The starting design is a 123-residue nanobody set against an SRPBCC family protein from Alphaproteobacteria. Its CDR1 and CDR2 loops face a helical stretch of the target and nearby loops, while CDR3 runs alongside a strand. All structures and binding outcomes here are computed predictions, not experimental measurements.

Target sequence: MREIVLSSYLNAPLDRIWTEVQRPELLSFVARPIVEFSPVVPSSFPEAWEAGDYIVSMAWRGIVPLGRQTISISHPEAPSGTRQLRDNGHSAMIKRWDHLITLELDGSGTRYTDRVAIEAGILTLPVARFAESFYAHRQRRWQKLVDSDFDYGIA

Starting binder: QVQLVESGGGLVQAGGSLRLSCAASGFTFGIDDMGWYRQAPGKEREFVAAIEWFFDVTYYADSVKGRFTISRDNAKNTVYLQMNSLKPEDTAVYYCAVAALEEGYISFQYTYWGQGTQVTVSS

Numbering runs sequentially along each chain, without an antibody scheme. The binder's D32 and D33 form salt bridges with the target's R140, and its E52 hydrogen-bonds to the target's H137. Binder residues F54 and F55 rest against the target around F130 and S133. In CDR3, G104 and I106 make backbone hydrogen bonds with the target's S7.

Is a swap of D to E at binder position 33 worth making? Probably, yes: a large gain in binding is predicted. D33 already forms a salt bridge with the target's R140, and E33 keeps it while also lying against the arginine. The extra methylene plausibly lets the same charge meet its partner with a better fit. This variant becomes the working design, the basis for the next round.

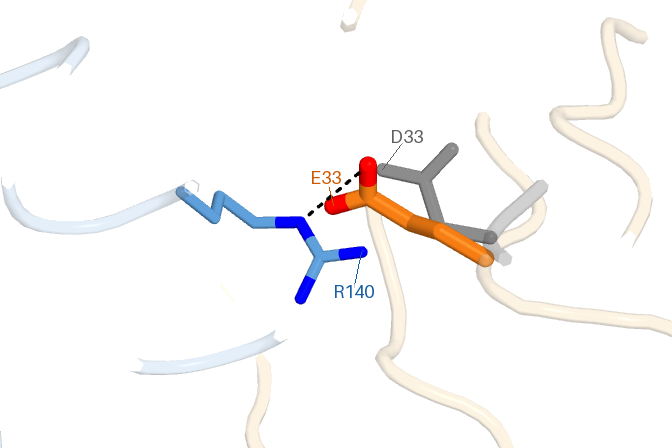
D to E at position 33 beside target R140, with the old side chain gray, the new one orange and target residues blue. Each close-up shows one of several predicted models, with close polar atoms joined by dashes; the text goes by what most predictions agree on, which may be fewer bonds.

How does the binder fare with Y to T at position 59 and L to I at position 101? It fares better in the prediction, and both swaps are kept. In CDR2, Y59 leans on the target's K144, which the smaller T59 only grazes. In CDR3, L101 has no lasting contact, whereas I101 brushes the target's L6 and A136. Such faint contacts do not explain the gain, and neither swap can be credited alone.

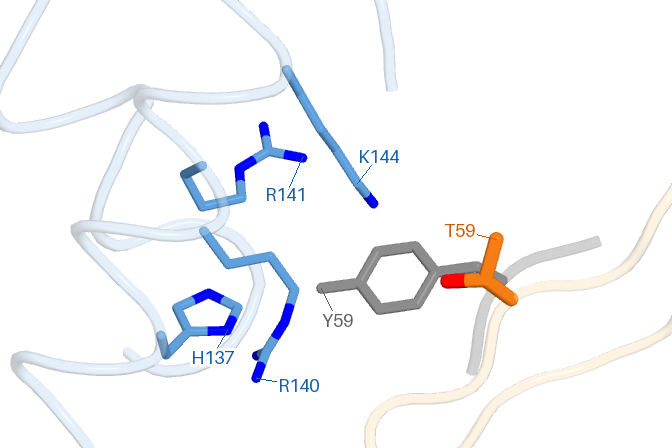
Y to T at position 59, with target H137, R140, R141 and K144.

Is the interaction likely to be reinforced by F to G at position 108? No, it is predicted to weaken, so the working design stands. The CDR3 ring lies against the target's S8, Q139, R140 and Q143, while glycine holds no steady contact. The binder's V57 also loses touch with the target's I34. Removing the ring probably leaves this surface between strand and helix poorly covered, with nothing here to compensate.

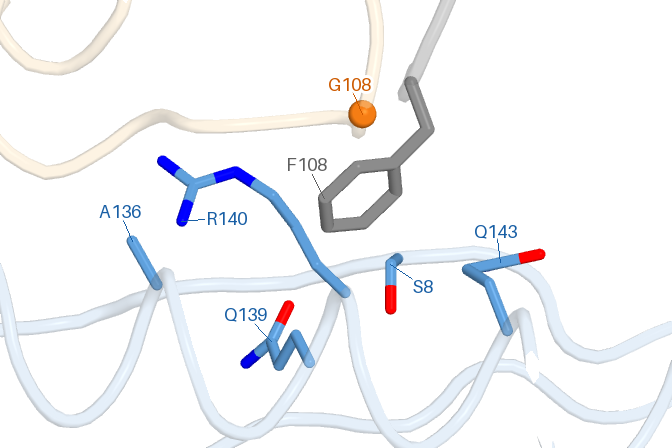
F to G at position 108, with target S8, Q139, R140 and Q143.

Is it worth combining G to T at position 30, Y to E at position 105 and F to G at position 108? Probably, yes: predicted binding improves, and all three carry forward. Y105 rests on the target's S7, S8 and R111, and E105 trades that packing for a salt bridge with R111. T30 in CDR1 grazes the target's R129, where glycine had no stable contact. G108 again gives up the ring's packing, only brushing Q143.

Elsewhere, the binder's I106 gains contact with Q139, while its E33 and V57 stop packing against R140 and I34, respectively. The new charge pair may offset the missing ring, though its contribution is not isolated. A swap that hurts alone can still belong to a favorable combination.

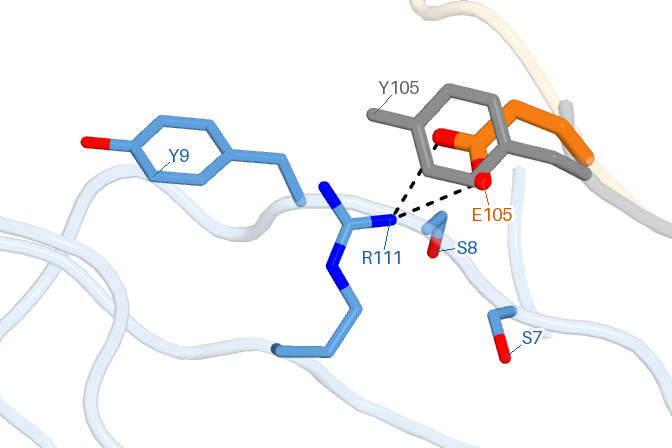
Y to E at position 105, with target S7, S8, Y9 and R111.

How does G to I at position 104 compare with the working design? It fares far worse in modelled binding and is dropped. I104 retains the backbone hydrogen bond with the target's S7 and adds packing against V5, and the binder's I106 picks up L6, so the contacts alone do not explain the loss. One possibility is that this part of CDR3 needs a backbone shape or close approach that glycine allows most easily.

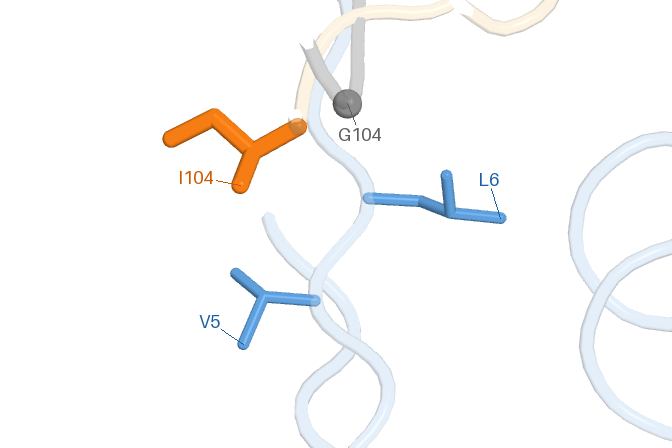
G to I at position 104, with target V5 and L6.

Would E to R at position 103, I to V at position 106 and T to N at position 111 strengthen the interaction? No, it is expected to stay much as it is, and the swaps are set aside. Binder positions 103 and 111 make no sustained contact before or after. V106 preserves the bond to the target's S7 and the packing against A136 and Q139, adding contact with L6 and a backbone hydrogen bond to Q143. The binder's I101 and G108 gain contacts too, without any clear benefit.

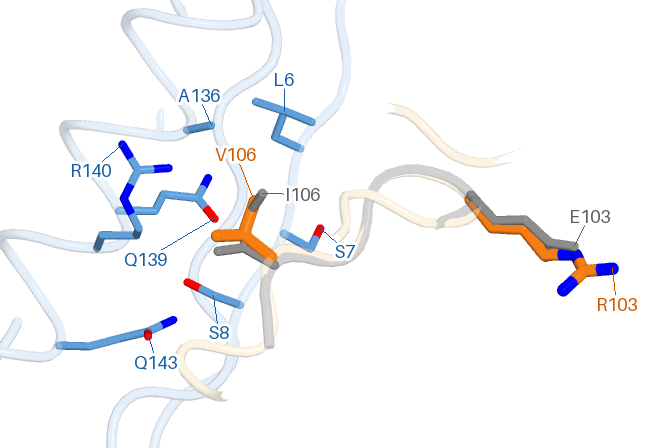
I to V at position 106 and E to R at position 103, with target L6, S7, A136, Q139 and Q143.

Is there anything to gain from V to I at position 57 with T to Y at position 59? Not for binding, where little change is expected. V57 touches the target's P33, and the longer I57 also reaches I34. Y59 skims the target's H137 and K144, whereas T59 now has no regular contact. These additions seem too peripheral to matter, and neither is kept.

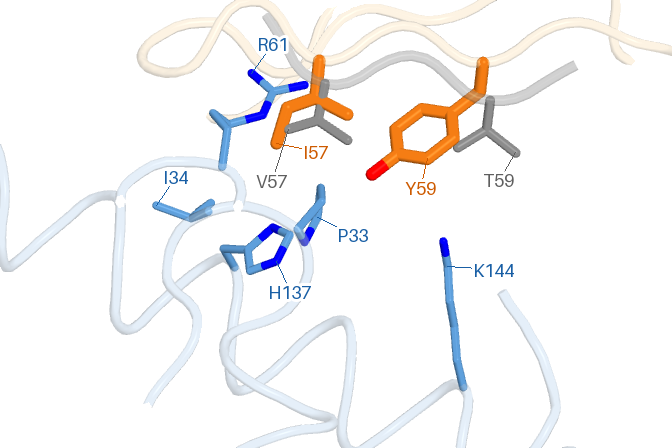
V to I at position 57 and T to Y at position 59, with target P33, I34, H137 and K144.

How does T to Y at position 59 fare when paired with I to V at position 106? About equally, by prediction, so the working design is unchanged. Tyrosine again brings light contact with the target's H137 and K144, and valine again adds L6 and Q143 to isoleucine's partners. Both branched hydrophobic side chains appear able to serve at position 106.

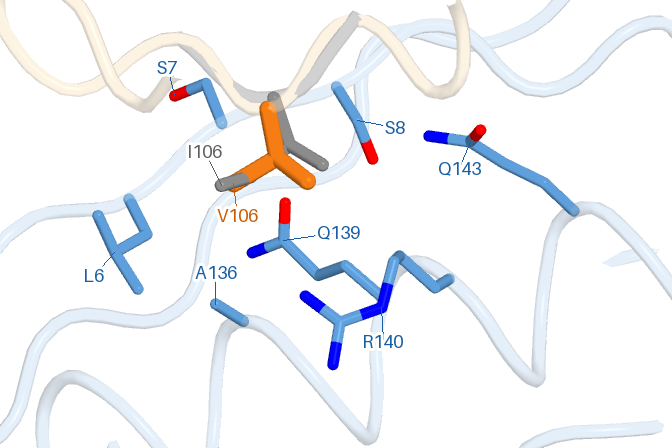
I to V at position 106, with target L6, S7, A136, Q139 and Q143.

Is binding likely to be reinforced by A to P at position 100 together with I to V at position 106? No, it is computed to be about the same, and the pair is not adopted. Position 100 has no steady contact either way, but the binder takes a different pose, in which V106 lacks isoleucine's contacts with the target's S7, A136 and Q139. Since valine holds those contacts in earlier rounds, the rigid proline may be reshaping CDR3. The contacts leave the even outcome unexplained.

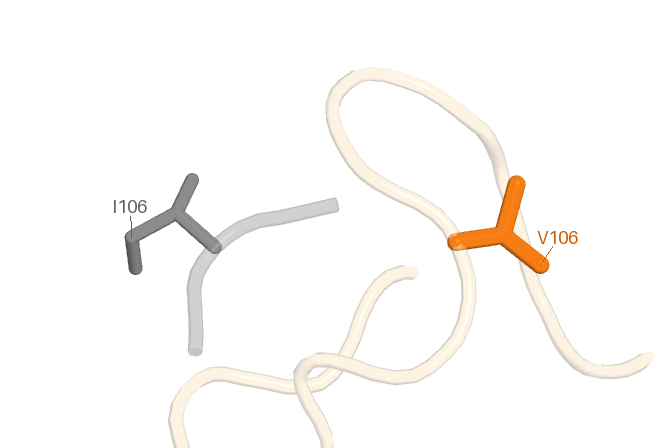
I to V at position 106, with the old binder laid onto the new pose and no target residue close enough to draw.

Are F to S at position 55 and V to Y at position 57 worth making? Probably not; binding is predicted to fall sharply, and both are discarded. F55 nestles among the target's I34, W60, F130, S133 and F134, with a backbone hydrogen bond to R61. Small, polar serine merely grazes I34, R61 and S133, and the binder's F54 loses F130 as well. Y57 keeps valine's contact with P33 and adds H137. Emptying a largely hydrophobic pocket is the likeliest cause, although the swaps are not separated.

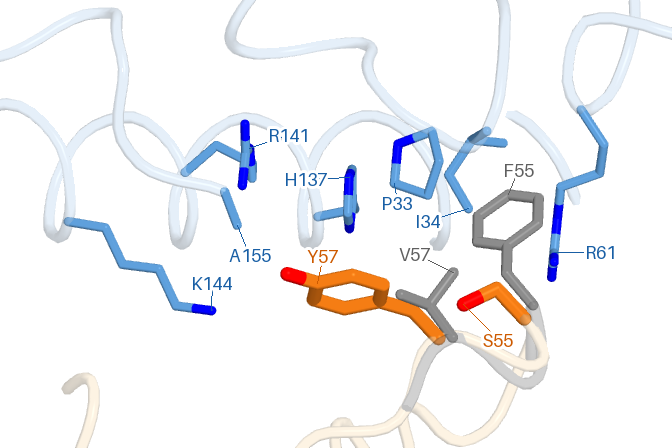
F to S at position 55 and V to Y at position 57, with target P33, I34, R61 and H137.

How does the design fare with D to Y at position 32 and G to Q at position 104? Far worse in the prediction, so neither stays. Y32 lies against the target's A136 but forfeits aspartate's salt bridge with R140. Q104 meets the target's V5 but loses glycine's backbone bond with S7. Each exchanges a specific polar interaction for packing, and either could be responsible.

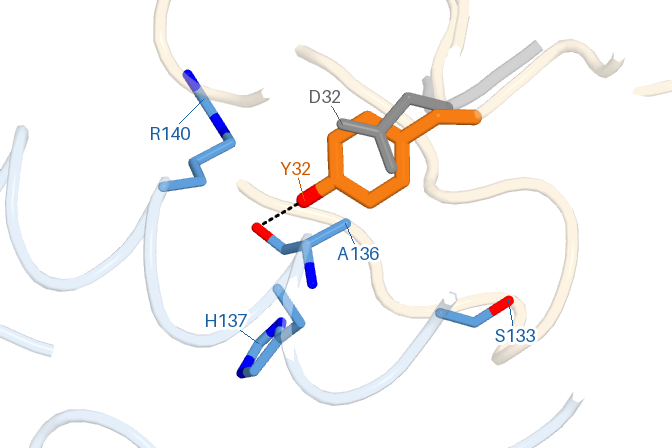
D to Y at position 32, with target S133, A136, H137 and R140.

Does T to Y at position 59 reinforce the interaction on its own? No, predicted binding is about level, and T59 remains. Tyrosine lightly touches the target's H137 and K144, which threonine does not steadily reach. Around the target's R140, the binder's I106 gains packing and its S107 a backbone hydrogen bond, while E52 loses its packing and salt bridge. These shifts may cancel out.

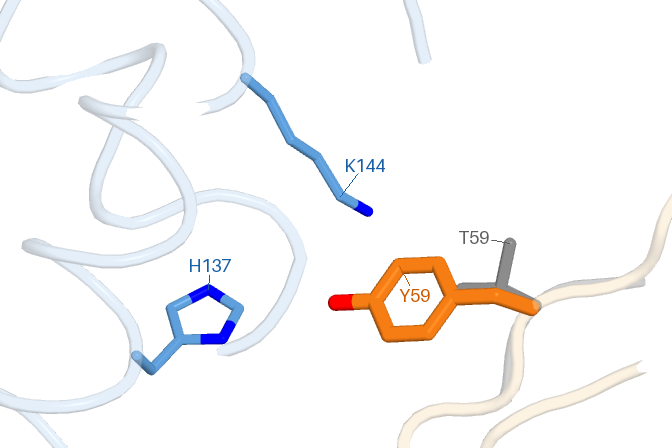
T to Y at position 59, with target H137 and K144.

Would it pay to swap D to Q at position 56 and G to T at position 104? Probably not: a large drop in binding is predicted, and the working design is retained. D56 in CDR2 brushes the target's R61, whereas Q56 rests against R129 in a changed pose. T104 loses the bond to the target's S7 and finds no lasting partner. This fits a preference for glycine at position 104, though Q56 may contribute.

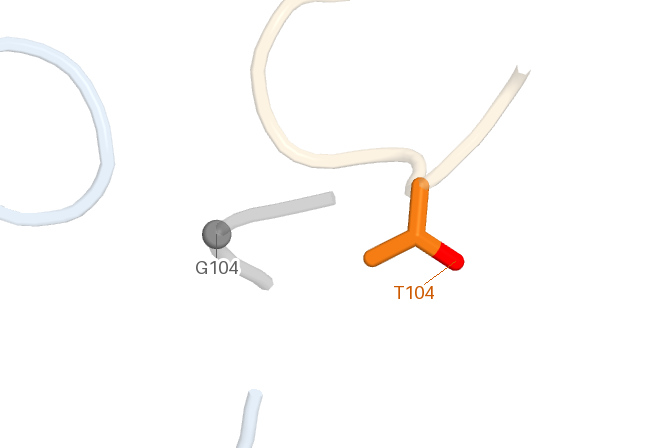
G to T at position 104, with the old binder laid onto the new pose and no target residue near enough to show.

How does a variant with D to G at position 32 and G to D at position 108 compare? It is predicted to fare far worse and is left behind. Beforehand, D32 pairs with the target's R140 and G108 grazes Q143. Afterward, the binder cannot be placed reliably, so its contacts are unknown. Losing the salt bridge or putting a charge at position 108 might each disturb the fit.

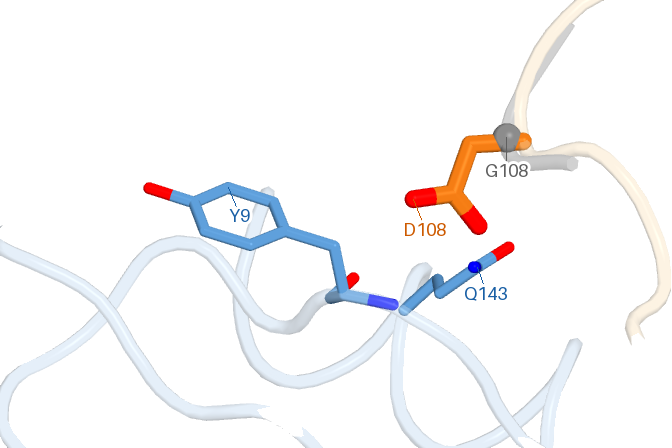
G to D at position 108, with the variant laid onto the earlier design's pose beside target Y9 and Q143.

Is V to I at position 57, by itself, likely to tighten the interaction? No, it is expected to leave it much as it is, and V57 stays. Isoleucine extends valine's contact with the target's P33 to I34, but a little more hydrophobic contact with this loop apparently adds nothing decisive.

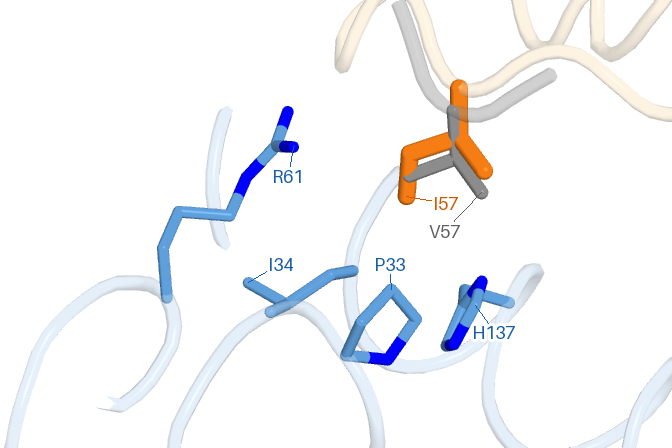
V to I at position 57, with target P33, I34, R61 and H137.

The best design overall is the working design from the fourth round, predicted to bind far better than the start and with a confidently modelled interface. It carries G to T at position 30, D to E at 33, Y to T at 59, L to I at 101, Y to E at 105 and F to G at 108.

Final binder: QVQLVESGGGLVQAGGSLRLSCAASGFTFTIDEMGWYRQAPGKEREFVAAIEWFFDVTTYADSVKGRFTISRDNAKNTVYLQMNSLKPEDTAVYYCAVAAIEEGEISGQYTYWGQGTQVTVSS

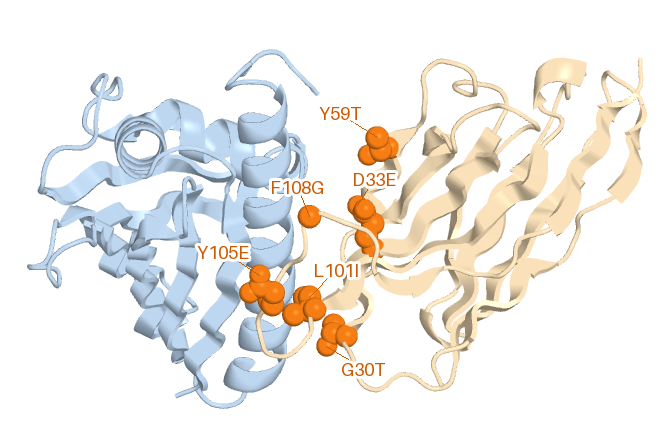
The whole final complex, with the target pale blue, the binder pale orange and side chains that differ from the start as orange spheres.

Against this target, the predictions favor acidic binder residues at positions 32, 33 and 52 around the target's R140, with E over D at position 33 the clearest single gain. They favor keeping aromatic F54 and F55 against the patch around the target's F130. Along the target's strand, they favor G104 and a branched hydrophobic residue at 106, both bonded through the backbone to S7, while E105 opposite the target's R111 is a plausible help. Binder positions 57 and 59 allow some latitude. The changes to avoid are adding a side chain at 104, removing the ring at 108 with no accompanying swaps and, judging from combined swaps, giving up the charge at 32 or the ring at 55.